# Tuning a nanobody against YtxJ

Our target is the bacillithiol system protein YtxJ from Sphingobacteriaceae: MAWKTLSSKEQLQEAIATGEPVVVFKHSTRCSVSSMAKRNLAYDFAMLPNDTAIYYLDLIALRDISDYIAERWQVRHESPQLLVLQGDTCLYHASHQDIDLRNVLPFIS

Our starting nanobody, numbered sequentially rather than by an antibody scheme, is: QVQLQESGGGLVQPGGSLRLSCAASGSDFSYYRVGWYRQPPGKQREWVATINALGNPAYADSVKGRFAISRDNAKNTVYLQMNDLKPEDTAVYYCNAKFFNSESWGQGTQVTVSS

Predicted structure:
């Protein structure tokens, strides 16, 4: 399992339409807190179901997709931010130092 | 290994209601993420609704506001209440249960919405 780059709204909409939980990590490559959060998430990838859809969103390049997510799922944009989305619902979100992949597991197991 | 059996399908007029049940046997269903999927005639199977082990529901756009998913862990059963049914809801409805890498499907129950 590896990060998928989230590069368009259409890509996210297709993932959501499957009915599976979709994990999105909003990340800025110019922020040391975001880089540390990304590294910490990678340690826990083995705990996830094999088919988990996990995306990273580059906030420097694709802020418009972050704004779309904030509006569609009614979750204020933050950086870094981890979200679990399913259909029309945001099941879980956490930001900054609260980001811990172990807290996502109950929503995607 | 969980085994799933759907029930509650049938013929109903547009605007009518049905309640589908997905009953599980073989293991504790309470930890599973349970979803309903449907396969319309001549089309691919599509997601309808899911309820996770915490009781959080999620719905496809086409059914939101008309369908409601719920679970009764004491009875090892998940329900799909379908209201305001339309001809396009005609399909075989399948129950699916997932826990980590384990996945089980039911055999399906037919729902037909016709005048």
């Amino acid at each position: 399992m590896a990060w998928k780059t989230l590069s368009s709204k259409e890509q996210l909409q297709e993932a959501i339409a499957t009915g599976e939980p979709v994990v999105v990590f909003k990340h800025s490559t110019r922020c040391s807190v975001s880089s540390m959060a990304k590294r910490n998430l990678a340690y826990d990838f083995a705990m996830l179901p094999n088919d988990t859809a996990i995306y990273y969103l580059d906030l420097i390049a694709l802020r418009d997709i972050s704004d779309y997510i904030a509006e569609r799922w009614q979750v204020r944009h933050e950086s870094p931010q981890l979200l679990v989305l399913q259909g029309d619902t945001c099941l879980y979100h956490a930001s900054h130092q609260d980001i811990d992949l172990r807290n996502v597991l109950p929503f995607i197991s | 290994q969980v085994q799933l059996q759907e029930s509650g399908g049938g013929l109903v007029q547009p605007g009518g209601s049905l309640r589908l049940s997905c009953a599980a046997s073989g293991s504790d269903f309470s930890y599973y993420r349970v979803g309903w999927y449907r396969q319309p005639p001549g089309k691919q199977r599509e997601w309808v609704a899911t309820i996770n082990a915490l009781g959080n529901p999620a719905y496809a756009d086409s059914v939101k506001g008309r369908f409601a998913i719920s679970r009764d862990n004491a009875k090892n059963t998940v329900y799909l209440q379908m209201n305001d049914l339309k001809p396009e809801d005609t399909a075989v409805y399948y129950c699916n249960a997932k826990f980590f890498n384990s996945e089980s499907w039911g055999q399906g129950t037919q729902v037909t919405v016709s005048s």

Let's walk around the site. The binder's Arg33 and Lys98 both form salt bridges with target Glu20. CDR2 lies over the target's Gln86, Leu91 and Phe107, while CDR3 reaches its Pro49, Asn50 and Ser109. Every structure and binding effect here is computed, not measured.

Each candidate is built from the best design so far, which we call the parent.

## 1. F100M

We begin in CDR3, where Phe100 rests against target Pro49, Leu105 and Ser109. In the F100M variant, predicted binding is stronger than in the parent, so we carry this mutation forward.

Met100 keeps Pro49 and Ser109 but leaves Leu105, and the binder's Phe99 now meets Ser109 too. Perhaps the flexible side chain helps the loop settle.

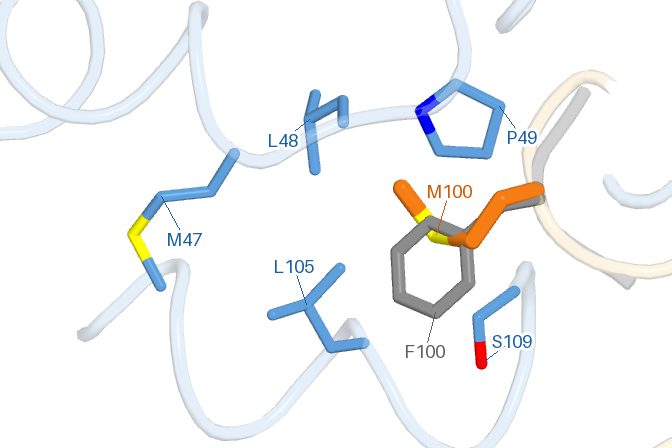
F100M, with the old side chain gray, the new one orange, and target residues including Pro49, Leu105 and Ser109 blue. Throughout, dashed lines are the polar contacts of just the one model drawn; only those that persist from model to model count as bonds in the text.

## 2. L54I

In CDR2, Leu54 touches target Pro106 and Phe107. The L54I variant is expected to bind more weakly than the parent, which we keep.

Isoleucine touches the same residues, so the contacts don't explain the loss.

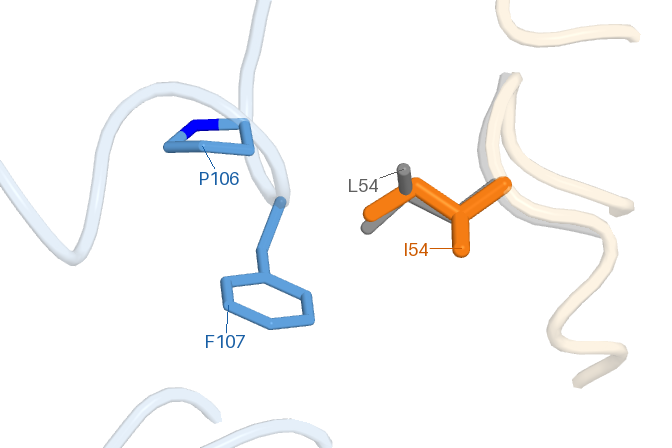
L54I beside target Pro106 and Phe107.

## 3. Y59F+N101G

Tyr59 in CDR2 grazes target Gly87 and Asp88, while Asn101 in CDR3 leans on target Asn50 and hydrogen-bonds to its backbone. Against the parent, Y59F+N101G loses heavily on predicted binding, and we drop it.

Phe59 makes backbone hydrogen bonds with Asp88, but Gly101 has no lasting contact. Releasing Asn50 and loosening CDR3 may be costly, though we can't separate the two mutations.

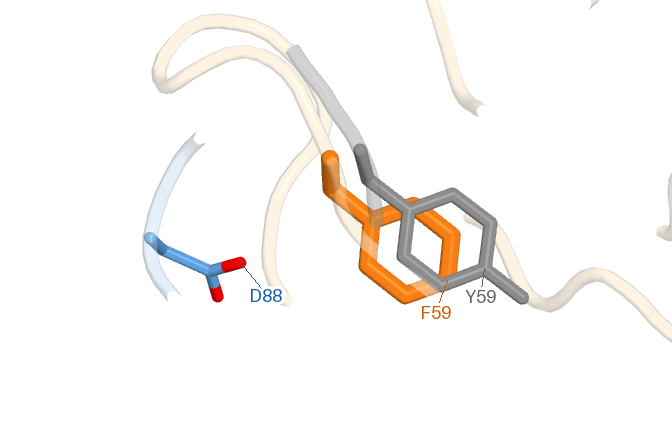
Y59F beside target Asp88.

## 4. P57K+K98F

Pro57 in CDR2 only brushes target Thr89, and Lys98 in CDR3 pairs with target Glu20. Upon P57K+K98F, the complex is predicted to form far less readily. The parent stays.

No reliable binding arrangement emerges. Phenylalanine cannot make the salt bridge, and removing proline may relax CDR2; either could matter.

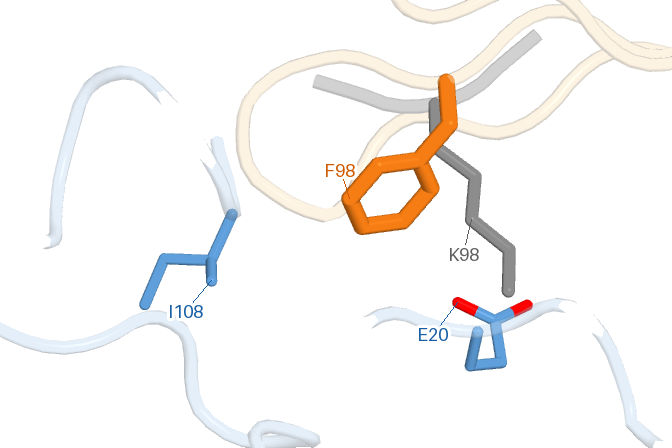
K98F near target Glu20 and Ile108.

## 5. M100Y

Back in CDR3, Met100 contacts target Pro49 and Ser109. The computed binding outlook for M100Y is roughly neutral, so methionine stays.

Tyr100 holds only Ser109. Binder Phe99 loses that residue, and binder Arg33 loses its hydrogen bond to target Ile108. The contacts don't tell us what compensates, but a ring seems tolerable here.

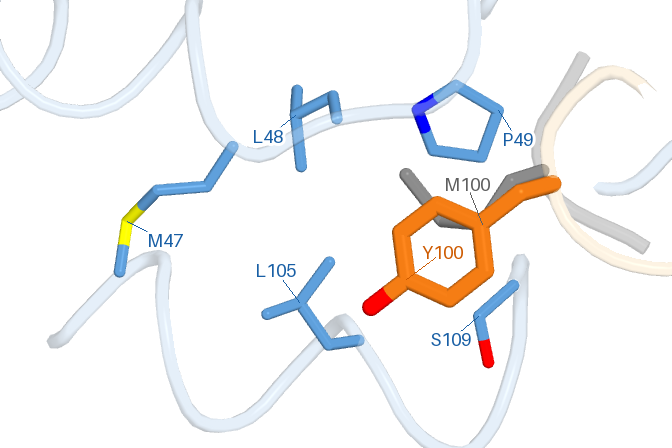
M100Y near target Pro49, Leu105 and Ser109.

## 6. N52F

Consider N52F, at a CDR2 asparagine that just skims target Leu91 and Phe107. Relative to the parent, predicted affinity is sharply lowered, and we discard the mutation.

The binder can no longer be placed with confidence. A likely reading is that light contact doesn't mean room for a phenyl ring.

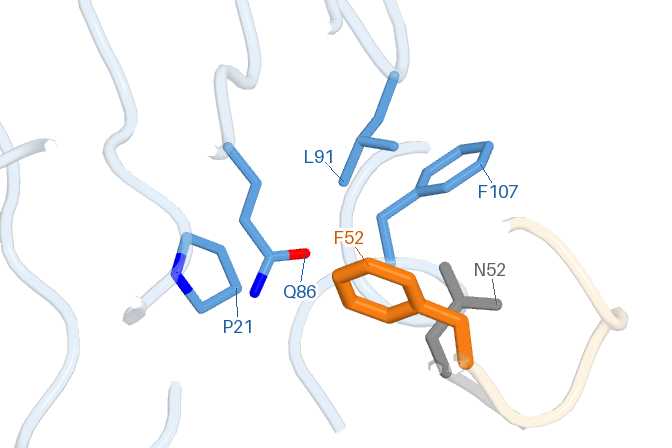
N52F among target Pro21, Gln86, Leu91 and Phe107.

## 7. A58H

Ala58 in CDR2 sits against target Gln86. In the A58H variant, modelled binding is much weaker than in the parent, so alanine remains.

We get no dependable structure to inspect. Presumably a space that suits a methyl group cannot take an imidazole.

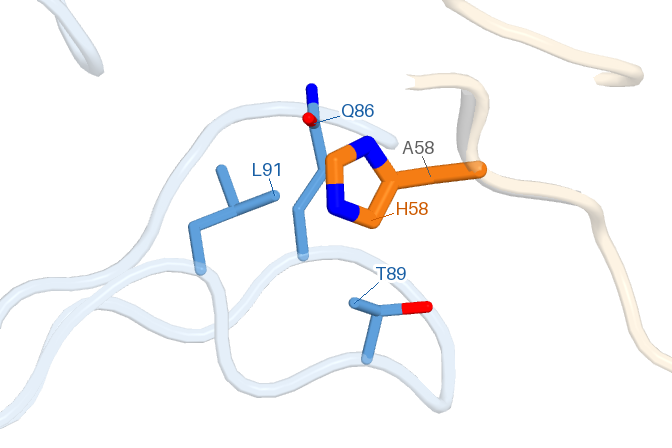
A58H overlaid on the parent's pose, near target Gln86, Thr89 and Leu91.

## 8. N56G+K98G

Asn56 in CDR2 touches target Leu91, and binder Lys98 bridges to target Glu20. The N56G+K98G variant is expected to bind far more weakly than the parent, and we leave it behind.

Its placement is uncertain. Glycines remove both contacting side chains and add backbone freedom, so either mutation might be responsible.

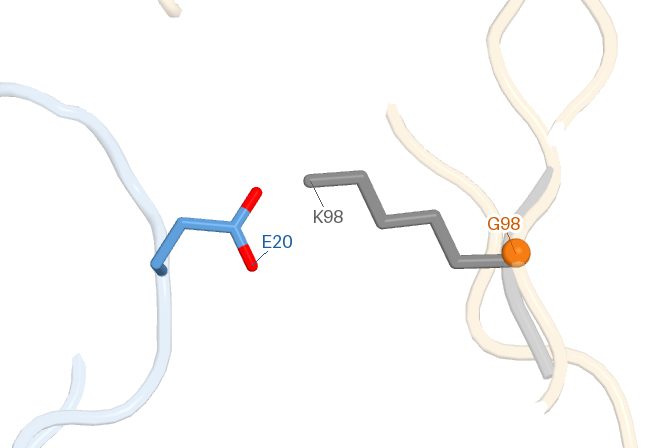
K98G overlaid on the parent's pose, facing target Glu20.

## 9. R33I

In CDR1, Arg33 pairs with target Glu20, lies against Pro21, and hydrogen-bonds to the backbones of Ile108 and Ser109. Against the parent, R33I loses by a wide margin on predicted binding. We keep arginine.

No convincing complex appears, plausibly because isoleucine offers neither the charge nor the hydrogen-bond donors.

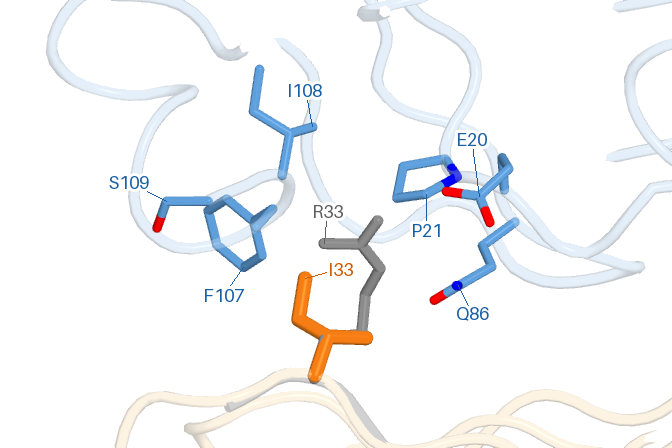
R33I overlaid on the parent's pose, near target Glu20, Pro21, Ile108 and Ser109.

## 10. N101R

Recall that binder Asn101 touches target Asn50 and bonds to its backbone. Upon N101R, the modelled complex forms much less readily, so the parent stands.

Arg101 still touches and hydrogen-bonds to Asn50, but no longer to its backbone, and binder Met100 loses target Pro49. In this setting, the longer side chain may unseat CDR3.

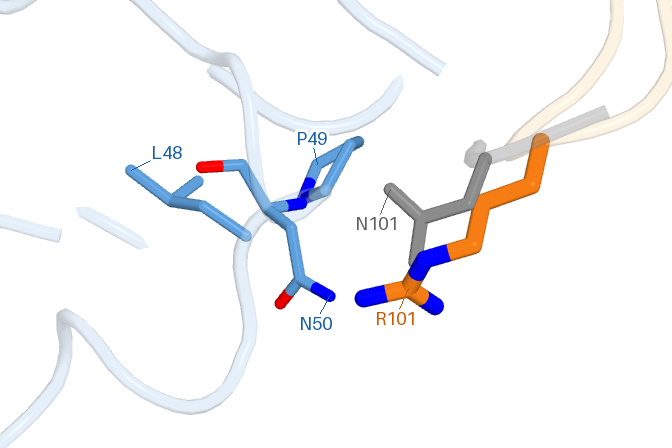
N101R beside target Leu48, Pro49 and Asn50.

## 11. N56W+M100I

The binder's Asn56 meets target Leu91, and its Met100 meets target Pro49 and Ser109. The computed binding outlook for N56W+M100I is strongly negative, and neither mutation is kept.

The binding geometry is unresolved. Tryptophan's bulk or isoleucine's branching could interfere, but we can't say which.

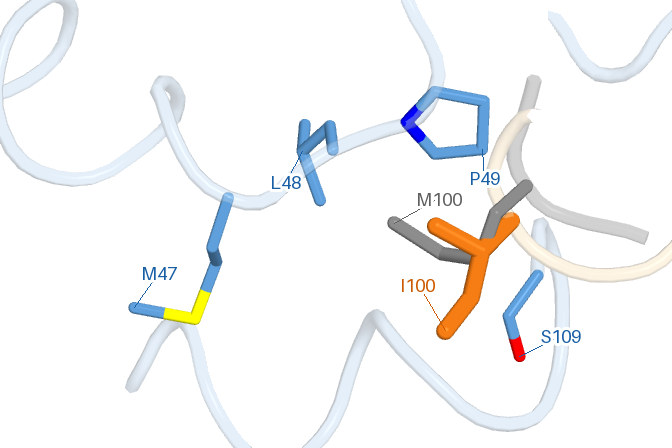
M100I near target Met47, Leu48, Pro49 and Ser109.

## 12. K98Y

Now consider K98Y, changing only the CDR3 lysine that pairs with target Glu20. Predicted affinity falls far below the parent's, so lysine stays.

There is no trustworthy pose. Every replacement tried here removes the positive charge, and this single mutation best supports the inference that the salt bridge matters.

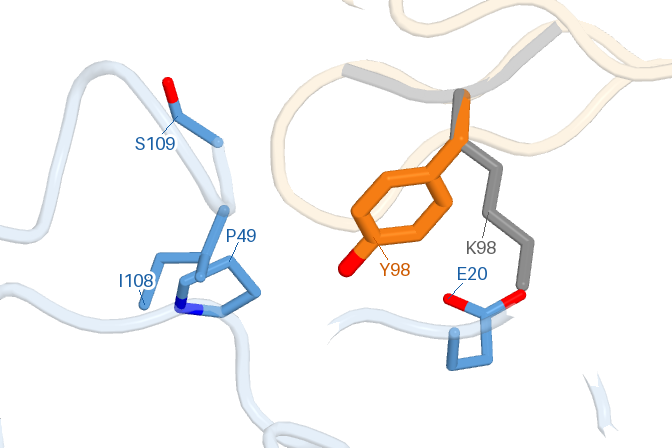
K98Y overlaid on the parent's pose, near target Glu20, Pro49, Ile108 and Ser109.

## 13. R33F

We return to binder Arg33, which engages target Glu20, Pro21 and the backbone at the chain's end. In the R33F variant, predicted binding is far weaker than in the parent, which we retain.

The binder finds no well-defined position. As with isoleucine, hydrophobic bulk seems a poor substitute for arginine's polar interactions.

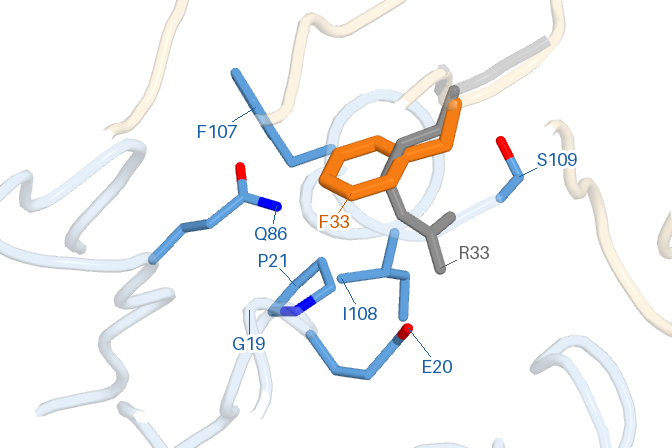
R33F overlaid on the parent's pose, near target Glu20, Pro21, Ile108 and Ser109.

## 14. N52H

Binder Asn52, remember, makes only faint contact with target Leu91 and Phe107. The N52H variant is expected to bind more weakly than the parent, so we pass on it.

His52 presses against both and hydrogen-bonds to target Gln86, which also gains interactions with binder Trp47 and Thr50. However, the binder's Trp47, Leu54 and Asn56 lose target Thr18, Phe107 and Leu91, respectively. A ring here may displace its neighbours, which would also fit N52F.

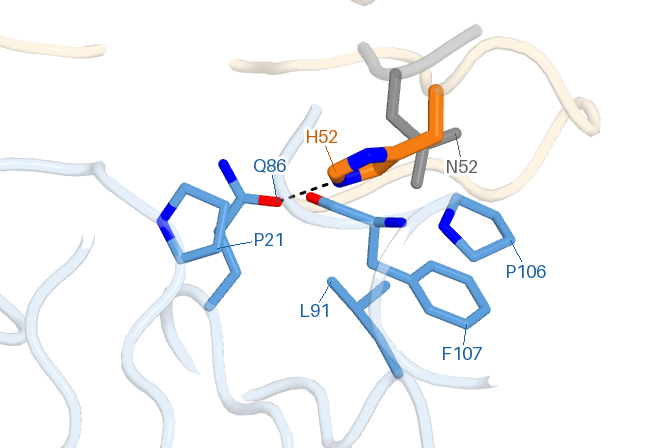
N52H among target Gln86, Leu91 and Phe107.

## 15. N56L

Binder Asn56 rests on target Leu91. Against the parent, N56L roughly ties on predicted binding, and the parent stays.

Leu56 keeps Leu91 and also reaches target Phe107. Leucine suits these hydrophobic neighbours, but the extra contact brings no evident gain.

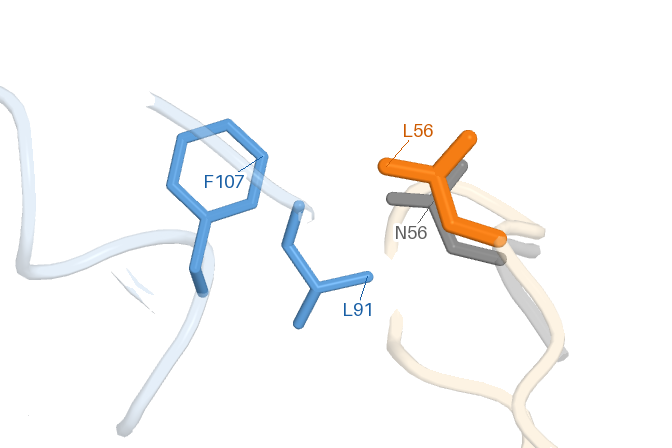
N56L beside target Leu91 and Phe107.

## 16. N56Q+N101R

Here we change binder Asn56, on target Leu91, together with binder Asn101, on target Asn50. Upon N56Q+N101R, the complex is predicted to form more readily, and we adopt both mutations.

Gln56 keeps Leu91 and hydrogen-bonds to its backbone. Arg101 lies along target Leu48 and Pro49, bonding to Asn50 and the backbones of Ala46 and Leu48. Binder Tyr59 gains backbone hydrogen bonds with target Asp88, binder Met100 trades target Pro49 for Met47, and binder Arg33 releases target Ile108.

Notice that N101R alone fares far worse, so adding N56Q reverses its outcome. Glutamine's extra reach may seat the binder in a way that suits arginine, though we never see N56Q alone.

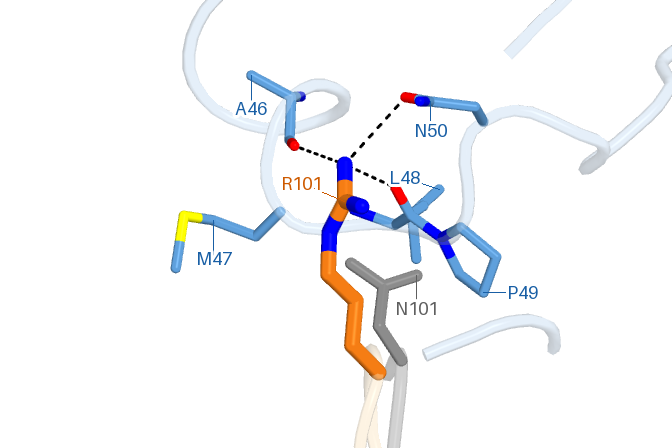
N101R near target Ala46, Met47, Leu48, Pro49 and Asn50.

## What this target wants

Our best design is F100M+N56Q+N101R, with a confidently modelled interface and better predicted binding than the start: QVQLQESGGGLVQPGGSLRLSCAASGSDFSYYRVGWYRQPPGKQREWVATINALGQPAYADSVKGRFAISRDNAKNTVYLQMNDLKPEDTAVYYCNAKFMRSESWGQGTQVTVSS

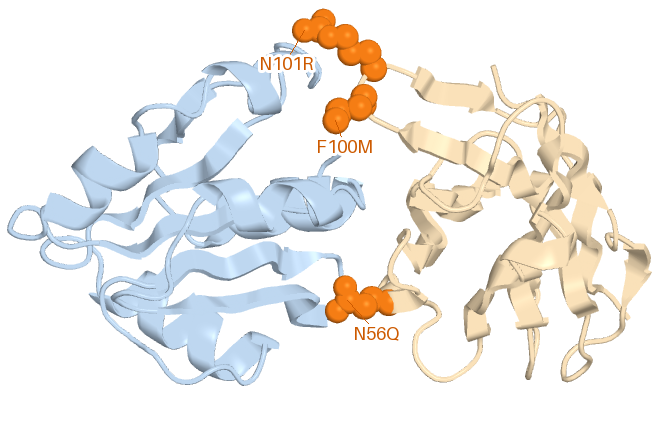
The whole complex, target pale blue and binder pale orange, with the N56Q, F100M and N101R side chains as orange spheres.

The predictions favor keeping the binder's positive Arg33 and Lys98 at target Glu20. Framework contacts also persist, though untested: Trp47 against target Thr18, Gly19 and Gly87, and Lys64 paired with target Asp88.

In CDR2, they favor compact Asn52 and Ala58, and leucine over isoleucine at 54. In CDR3, they favor methionine at 100, with tyrosine about equal. Long hydrogen-bond donors that reach the target's backbone, Gln56 and Arg101, are favored as a pair.

They argue against rings at binder positions 52 and 58, uncharged replacements at 33 and 98, and Arg101 without Gln56.